The binder covered a mostly helical surface of a phycobilisome protein from Oscillatoriales, where leucines and aromatic side chains lay among charged residues, along with a loop and the N-terminus.

Target sequence: MQAINSKLQELINENEGQYLSPGDLQGMKRYLQTFAERVKTYEMLREKGDLLVRHALKKFMSLHPDIMQKHGQRCYYDMTQVMRYSALAILKDDPRFFNDSLVLWQCNILTAYQRQNSCGVAYRCLKETTQAHLPSSANQYLDPYINRMIEALDIPPKLMANVQKAAIAT

Starting minibinder, 78 residues: SYEKNMRNLRRKLVRLLKMHLSNVDKIIDKEDVDREKLDSIVKRLLEVIDVMLALQAAAAAGDEDSEEIQKKIKKVLS

Predicted complex (target, then binder):
């Protein structure tokens, strides 16, 4: 598995690092200074991710039992993938990896089922659960990714379709 | 030439970075991450980067041949 930020790895490999600028080296230094903490967070999410999702969905079921009865397995699968991709994105410090791999595709599916607001509540339950059960050192890395899901699901369906169309066109 | 020697030195430092980065991947792939070994490799990566930054700064000032810079390079490449 490539654990290191992909852009930095490419810069090092390309032309034997001839294009590494002082800015590239400073960026690599800043990333490496946080790497041990990112690895701790990654391992913690690998270990606890399933339990955190199950706790969040238990809370979500009390708010939206009809959705859980119809779509509970899909909710569980989707949130498990969010946690998995968040852990990888944290390790790599690569939020674009997270957005491209997950946010657009999950929002596409949820728009088709007209469940954006209800699933936004589910990810708010996830945020409450992770904040209650993880240390602040882990949540500083995780919160931005959960927030990306919440923000993406607050976008109205018609506007979300335009955003997805523009992203595909680029 | 001077330019060729600087490119060769930069290549040696980049190869050292690549070696330590590949060792990080091997450590992370294990079920239980050896934290002491990881911390050691990250420290070595940071030392190489600091030498590369110092060399670039010295070259911009025309001072890359100084004993101070050459001592730092030797320490990292040893």
């Amino acid at each position: 598995m490539q654990a290191i930020n992909s852009k930095l790895q490419e810069l090092i490999n390309e032309n034997e690092g001839q294009y590494l600028s002082p800015g590239d080296l400073q960026g690599m230094k800043r990333y490496l200074q946080t790497f041990a903490e990112r690895v701790k967070t990654y391992e913690m999410l690998r270990e606890k991710g399933d339990l955190l999702v199950r706790h969040a969905l238990k809370k979500f079921m009390s708010l939206h039992p009809d959705i859980m009865q119809k779509h509970g397995q899909r909710c569980y699968y989707d949130m498990t993938q969010v946690m998995r991709y968040s852990a990888l994105a944290i390790l790599k410090d690569d939020p674009r990896f997270f957005n491209d791999s997950l946010v657009l595709w999950q929002c596409n599916i949820l728009t088709a089922y007209q469940r954006q607001n209800s699933c936004g509540v589910a990810y708010r339950c996830l945020k409450e659960t992770t904040q209650a059960h993880l240390p602040s050192s882990a949540n500083q890395y995780l919160d931005p990714y959960i927030n990306r899901m919440i923000e993406a699901l607050d976008i109205p369906p018609k506007l979300m379709a335009n955003v997805q169309k523009a992203a595909i066109a680029t | 030439s001077y330019e060729k020697n600087m490119r060769n030195l930069r290549r040696k430092l980049v190869r050292l970075l690549k070696m330590h980065l590949s060792n990080v991947d091997k450590i992370i792939d294990k079920e239980d991450v050896d934290r002491e070994k990881l911390d050691s490799i990250v420290k070595r990566l940071l030392e190489v980067i600091d030498v590369m930054l110092a060399l670039q700064a010295a070259a911009a000032a025309g001072d890359e041949d100084s004993e101070e810079i050459q001592k730092k390079i030797k320490k990292v490449l040893s």

Binder helix 1 ran from the target's loop at E16 and G17 to its M1 and A3. Helix 2 laid nonpolar side chains along the target from V39 to P22. All structures here were computed, and each effect on binding reflects a calculated interface score rather than an experiment. Mutations always refer to the binder, and the baseline is the best design so far, initially the starting one.

## Candidate 1

V14→E + R15→K + D29→S scored below the baseline. In helix 1, V14 had rested against target E16 and G17, and D29 had hydrogen-bonded to the backbone of target M1. Both replacements only grazed the target, and position 15 lost its faint contact. Glutamate may have been unwelcome beside the acidic target E16.

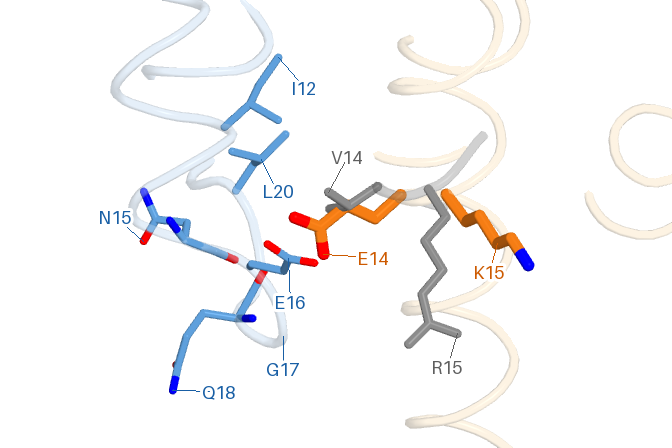
V14→E and R15→K near target N15, E16, G17 and Q18, with old side chains gray, new ones orange and target residues blue. The close-ups each come from a single predicted structure, whose polar contacts are dashed; the discussion ignores those that don't recur across predictions.

## Candidate 2

D29→S + R35→I + I49→M + M52→I was predicted to weaken binding greatly. No reliable pose emerged, leaving the new contacts unknown. Isoleucine could not reproduce R35's salt bridge to target E43, and the exchange at 49 and 52 reshaped two side chains that had shared target L25.

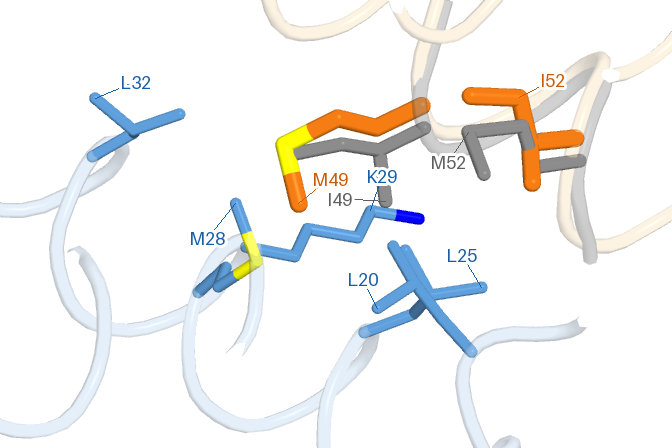
I49→M and M52→I beside target L25, M28 and K29.

## Candidate 3

I49→S + L53→N + Q56→E scored far below the baseline, and the binder could not be placed with confidence. I49 and L53 had covered target L25 and its neighbours, so polar replacements plausibly stripped helix 2 of hydrophobic contact.

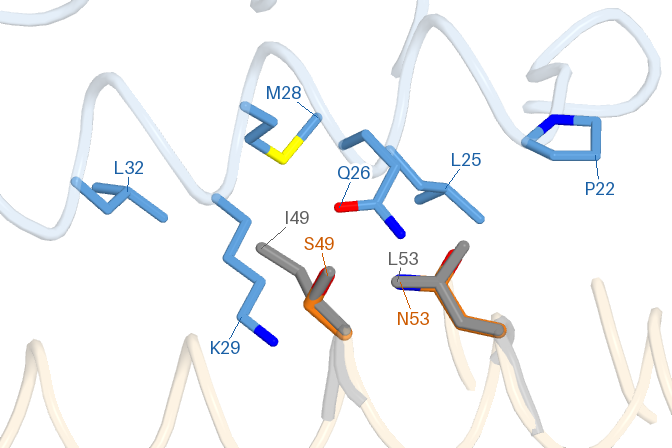
I49→S and L53→N, laid onto the earlier pose, near target P22, L25 and M28.

## Candidate 4

Predicted binding weakened sharply with R35→N + L46→W + D50→E, which gave no trustworthy pose. Binder R35 and D50 had formed salt bridges with target E43 and K29, respectively. Tryptophan may also have been too bulky for L46's place against target K29, L32 and Q33.

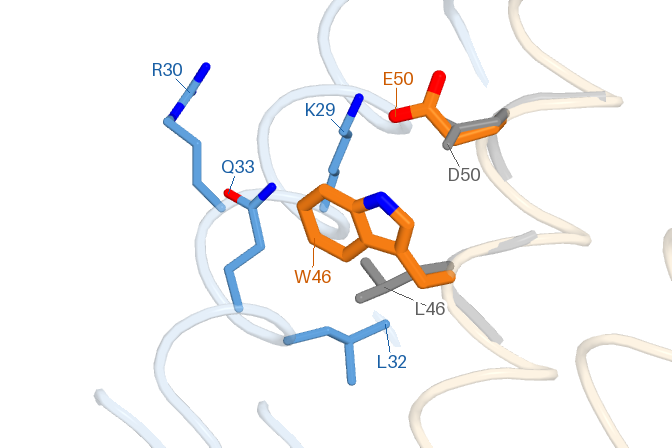
L46→W and D50→E, laid onto the earlier pose, beside target K29, L32 and Q33.

## Candidate 5

L38→I + L46→I + L53→W scored below the baseline. Binder I46 kept the same partners, but I38 lost target V39 and W53 lost target Q26, while other contacts came and went. All three helix 2 positions stayed hydrophobic, suggesting that shape mattered too.

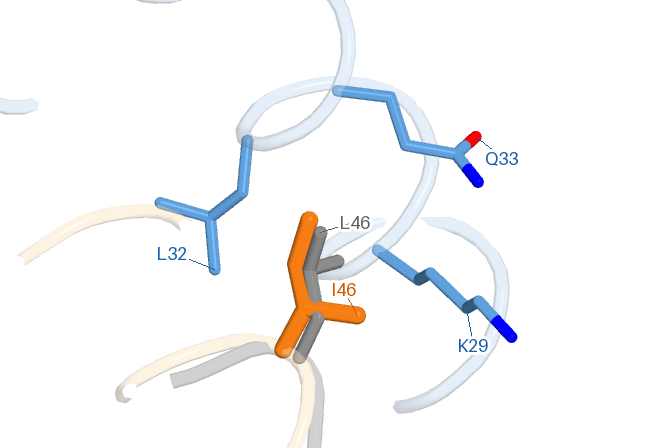
L46→I against target K29, L32 and Q33.

## Candidate 6

With D25→F + V33→R + I49→F, the design scored far below the baseline. Its placement was too uncertain to read contacts. Phenylalanine could not supply D25's hydrogen bond to the backbone of target A3, and a ring at 49 may have crowded target L25 and M28.

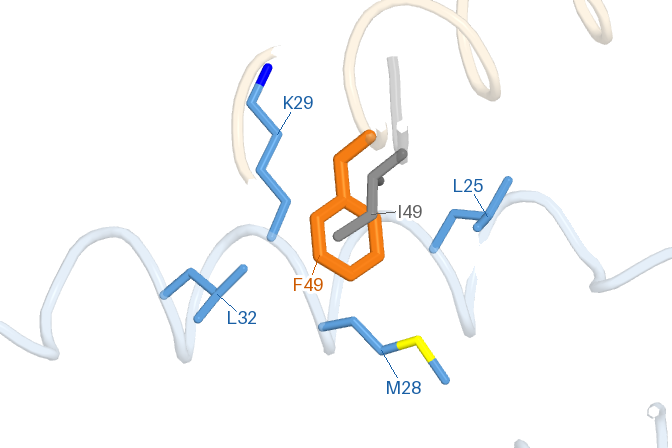
I49→F among target L25, M28, K29 and L32.

## Candidate 7

D29→P + L46→A + D50→Q + L53→E was predicted to weaken binding substantially. P29 lost target M1, A46 only brushed target L32, and Q50 gave up the salt bridge to target K29. Binder E53 paired with that lysine instead, which apparently did not offset the lost packing.

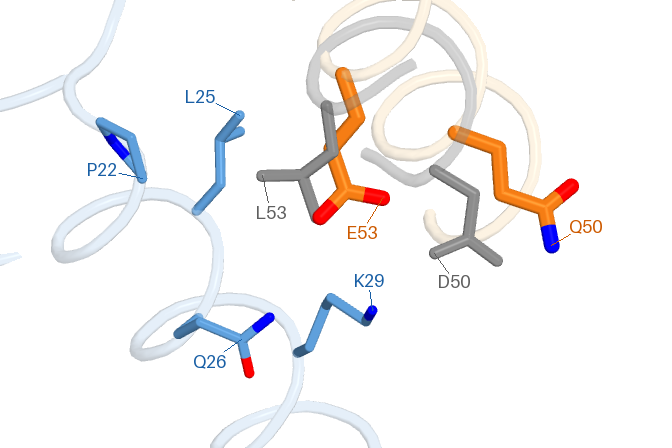
L53→E and D50→Q near target L25, Q26 and K29.

## Candidate 8

D25→W + V33→K + L46→N scored far below the baseline. In a shifted pose, W25 traded the hydrogen bond to target A3 for packing against target Y31 and L91. Binder loop residue 33 left target V39 and E43, and N46 offered a hydrogen bond to target K29 in place of leucine's broader nonpolar contact.

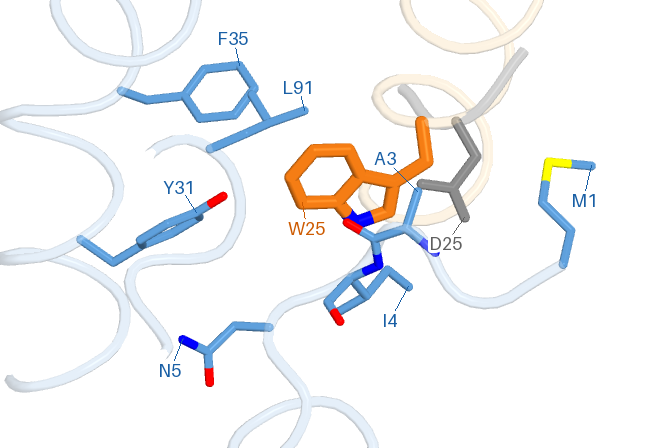
D25→W with target A3, Y31, F35 and L91.

## Candidate 9

A large predicted weakening of binding followed E31→K + L46→E + I49→R. No dependable pose was found. L46 and I49 had covered target L25, M28 and L32 between them, and burying charges against those nonpolar residues would probably be costly.

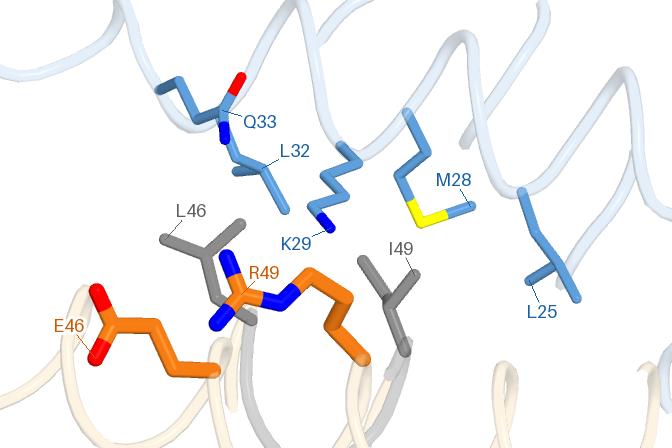
I49→R and L46→E, laid onto the earlier pose, near target L25, M28 and L32.

## Candidate 10

R7→L + R15→H + D25→V + V42→Y scored far below the baseline. V25 lay against target A3 and I4, and Y42 reached target A36, while positions 7 and 15 lost marginal contacts. The backbone hydrogen bonds to target M1 and A3 disappeared, perhaps outweighing the added packing.

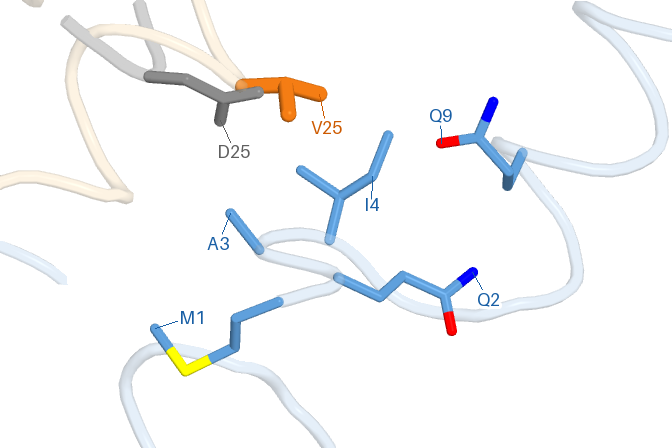
D25→V beside target M1, A3 and I4.

## Candidate 11

L45→F + L46→Y + L53→V was predicted to weaken binding severely, and its pose was unresolved. Binder L45 and L46 had both leaned on target L32, where adjacent aromatic rings may have been hard to accommodate.

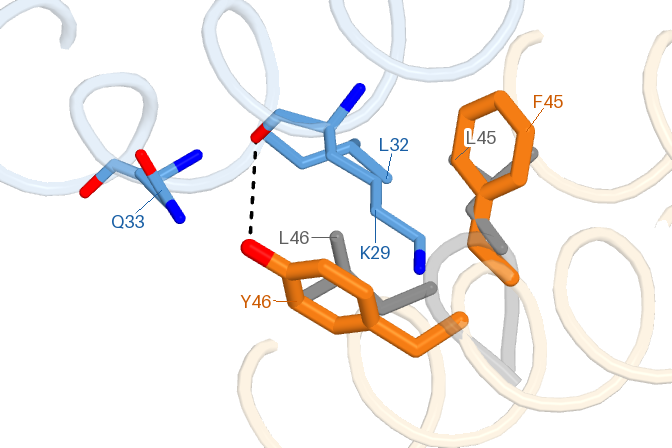
L46→Y and L45→F near target K29, L32 and Q33.

## Candidate 12

K18→F + I28→G + L45→F + D50→Y scored below the baseline. The pose shifted, with F18 retaining target I12 and F45 extending to target M28 and K29. Glycine surrendered I28's packing against target M1, A3, F35 and V39, and Y50 lost the salt bridge. Either loss could have contributed.

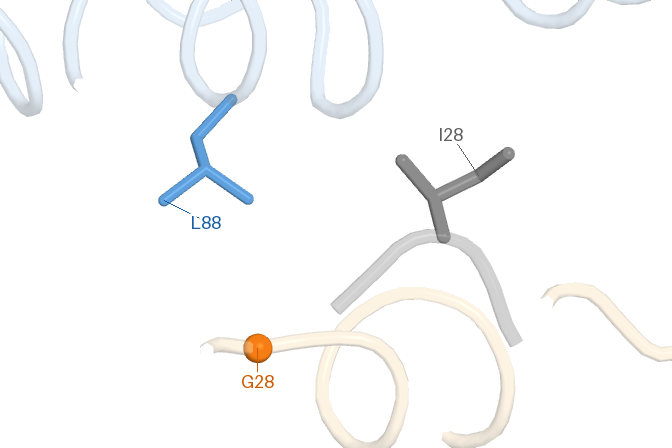
I28→G near target L88, with the old binder laid onto the new pose.

## Candidate 13

K37→E + L38→I + R44→Q + Q56→H scored above the baseline, and all four mutations were carried forward. Binder I38 added target A36 to its contacts with F35 and V39. H56 preserved glutamine's hydrogen bond to the backbone of target L20 and its contact with target P22. Positions 37 and 44 had no lasting target contact before or after.

Elsewhere, binder V42 gained target F35 while binder R35 lost its salt bridge. The contacts did not clearly explain the gain, and L38→I had also appeared in the lower-scoring candidate 5.

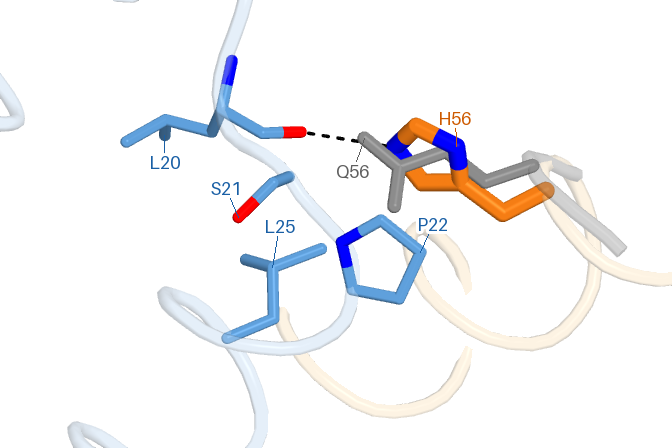
Q56→H beside target L20, S21 and P22.

## Candidate 14

Against the new baseline, R11→L + V14→K + V24→G + D29→M was predicted to weaken binding greatly. The binder adopted a different pose, with none of these helix 1 positions steadily engaged. Losing V24's packing against target I4 and F35, along with D29's bond to target M1, may have loosened the helix.

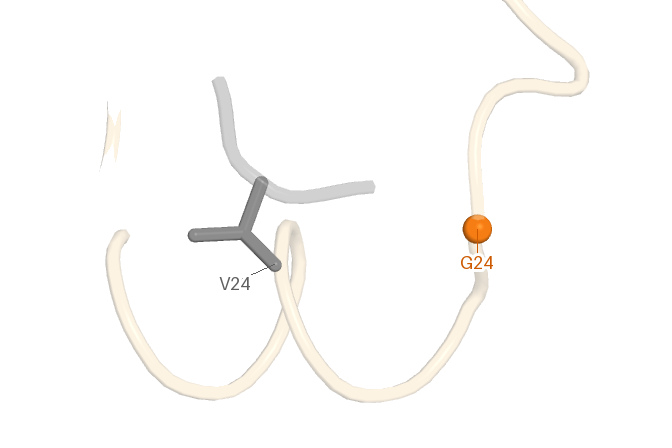
V24→G, with the old binder laid onto the new pose and no target residue close enough to draw.

## Candidate 15

D25→F + I38→K + D39→N scored below the baseline. As the pose shifted, F25 exchanged the hydrogen bond to target A3 for packing around target L8 and I12. N39 settled against target A36, but K38 kept only target F35, consistent with lysine suiting this nonpolar patch less well.

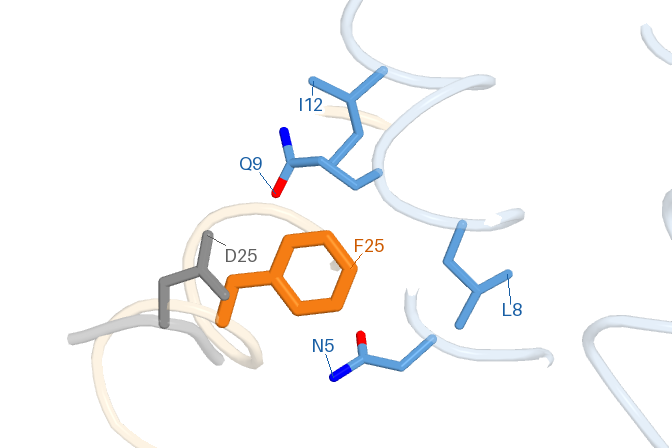
D25→F near target N5, L8, Q9 and I12, with the old binder laid onto the new pose.

## Candidate 16

M19→K + L21→F + L55→N was predicted to strengthen binding and became the baseline. Where L21 had met target I4, F21 reached target M1, A3, I12 and Y31 in a shifted pose. Binder H20 gained a hydrogen bond to target Y31, while binder D29 lost its bond to target M1. Positions 19 and 55 stayed off the interface, making the larger aromatic ring a plausible cause, although it was never tested alone.

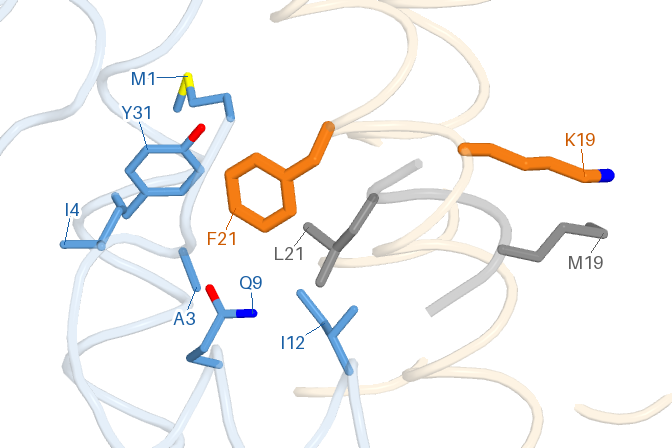
L21→F and M19→K with target M1, A3, I12 and Y31.

## Candidate 17

F21→M + L45→V + L53→G left predicted binding essentially unchanged, and the baseline was kept. M21 retained only target I12, V45 still met target L32, and G53 merely skimmed target L25. Binder H56 lost target L20 and P22, while binder L17 gained target L8. The contacts did not explain why these losses were tolerated.

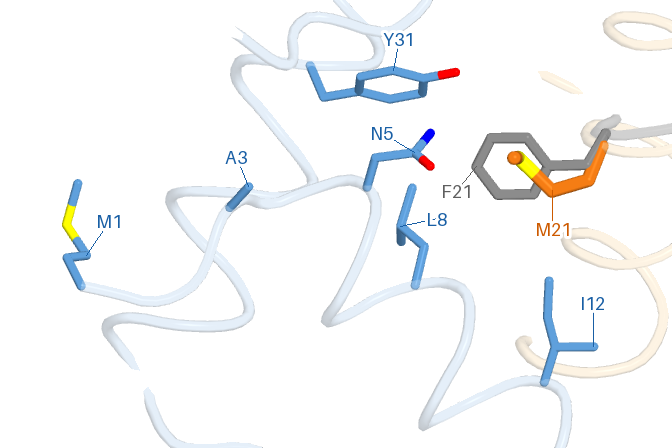
F21→M near target L8, I12 and Y31.

## The best design

Candidate 16 was best overall, scoring far above the start with a confidently predicted interface. It carried M19→K + L21→F + K37→E + L38→I + R44→Q + L55→N + Q56→H.

Final sequence: SYEKNMRNLRRKLVRLLKKHFSNVDKIIDKEDVDREEIDSIVKQLLEVIDVMLANHAAAAAGDEDSEEIQKKIKKVLS

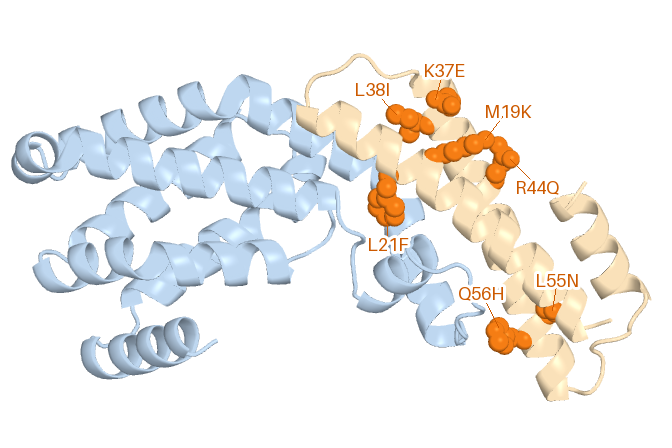
The whole final complex, with the target pale blue, the binder pale orange and side chains that differ from the start as orange spheres.

## What the predictions favored

On binder helix 2, the predictions favored an aliphatic face: I38 against target F35, then V42, L45 and L46 around target L32, and I49, M52 and L53 around target L25. Helix 1 placed V14 on target L11, aromatic H20 and F21 on target Y31, and V24 and I28 on target L91. Polar groups completed the interface, with binder R35 and D50 pairing with target E43 and K29, and binder H56 hydrogen-bonding to the backbone of target L20. Candidate 17 suggested that neither F21 nor L53 was indispensable.

Every candidate that changed binder V14, D25, D29, L46, I49 or D50 scored lower, though always alongside other mutations. With that caveat, the predictions favored keeping the valine and the aspartates, retaining medium-sized aliphatic side chains at 46 and 49, and avoiding charged, small or bulky aromatic replacements at those two positions.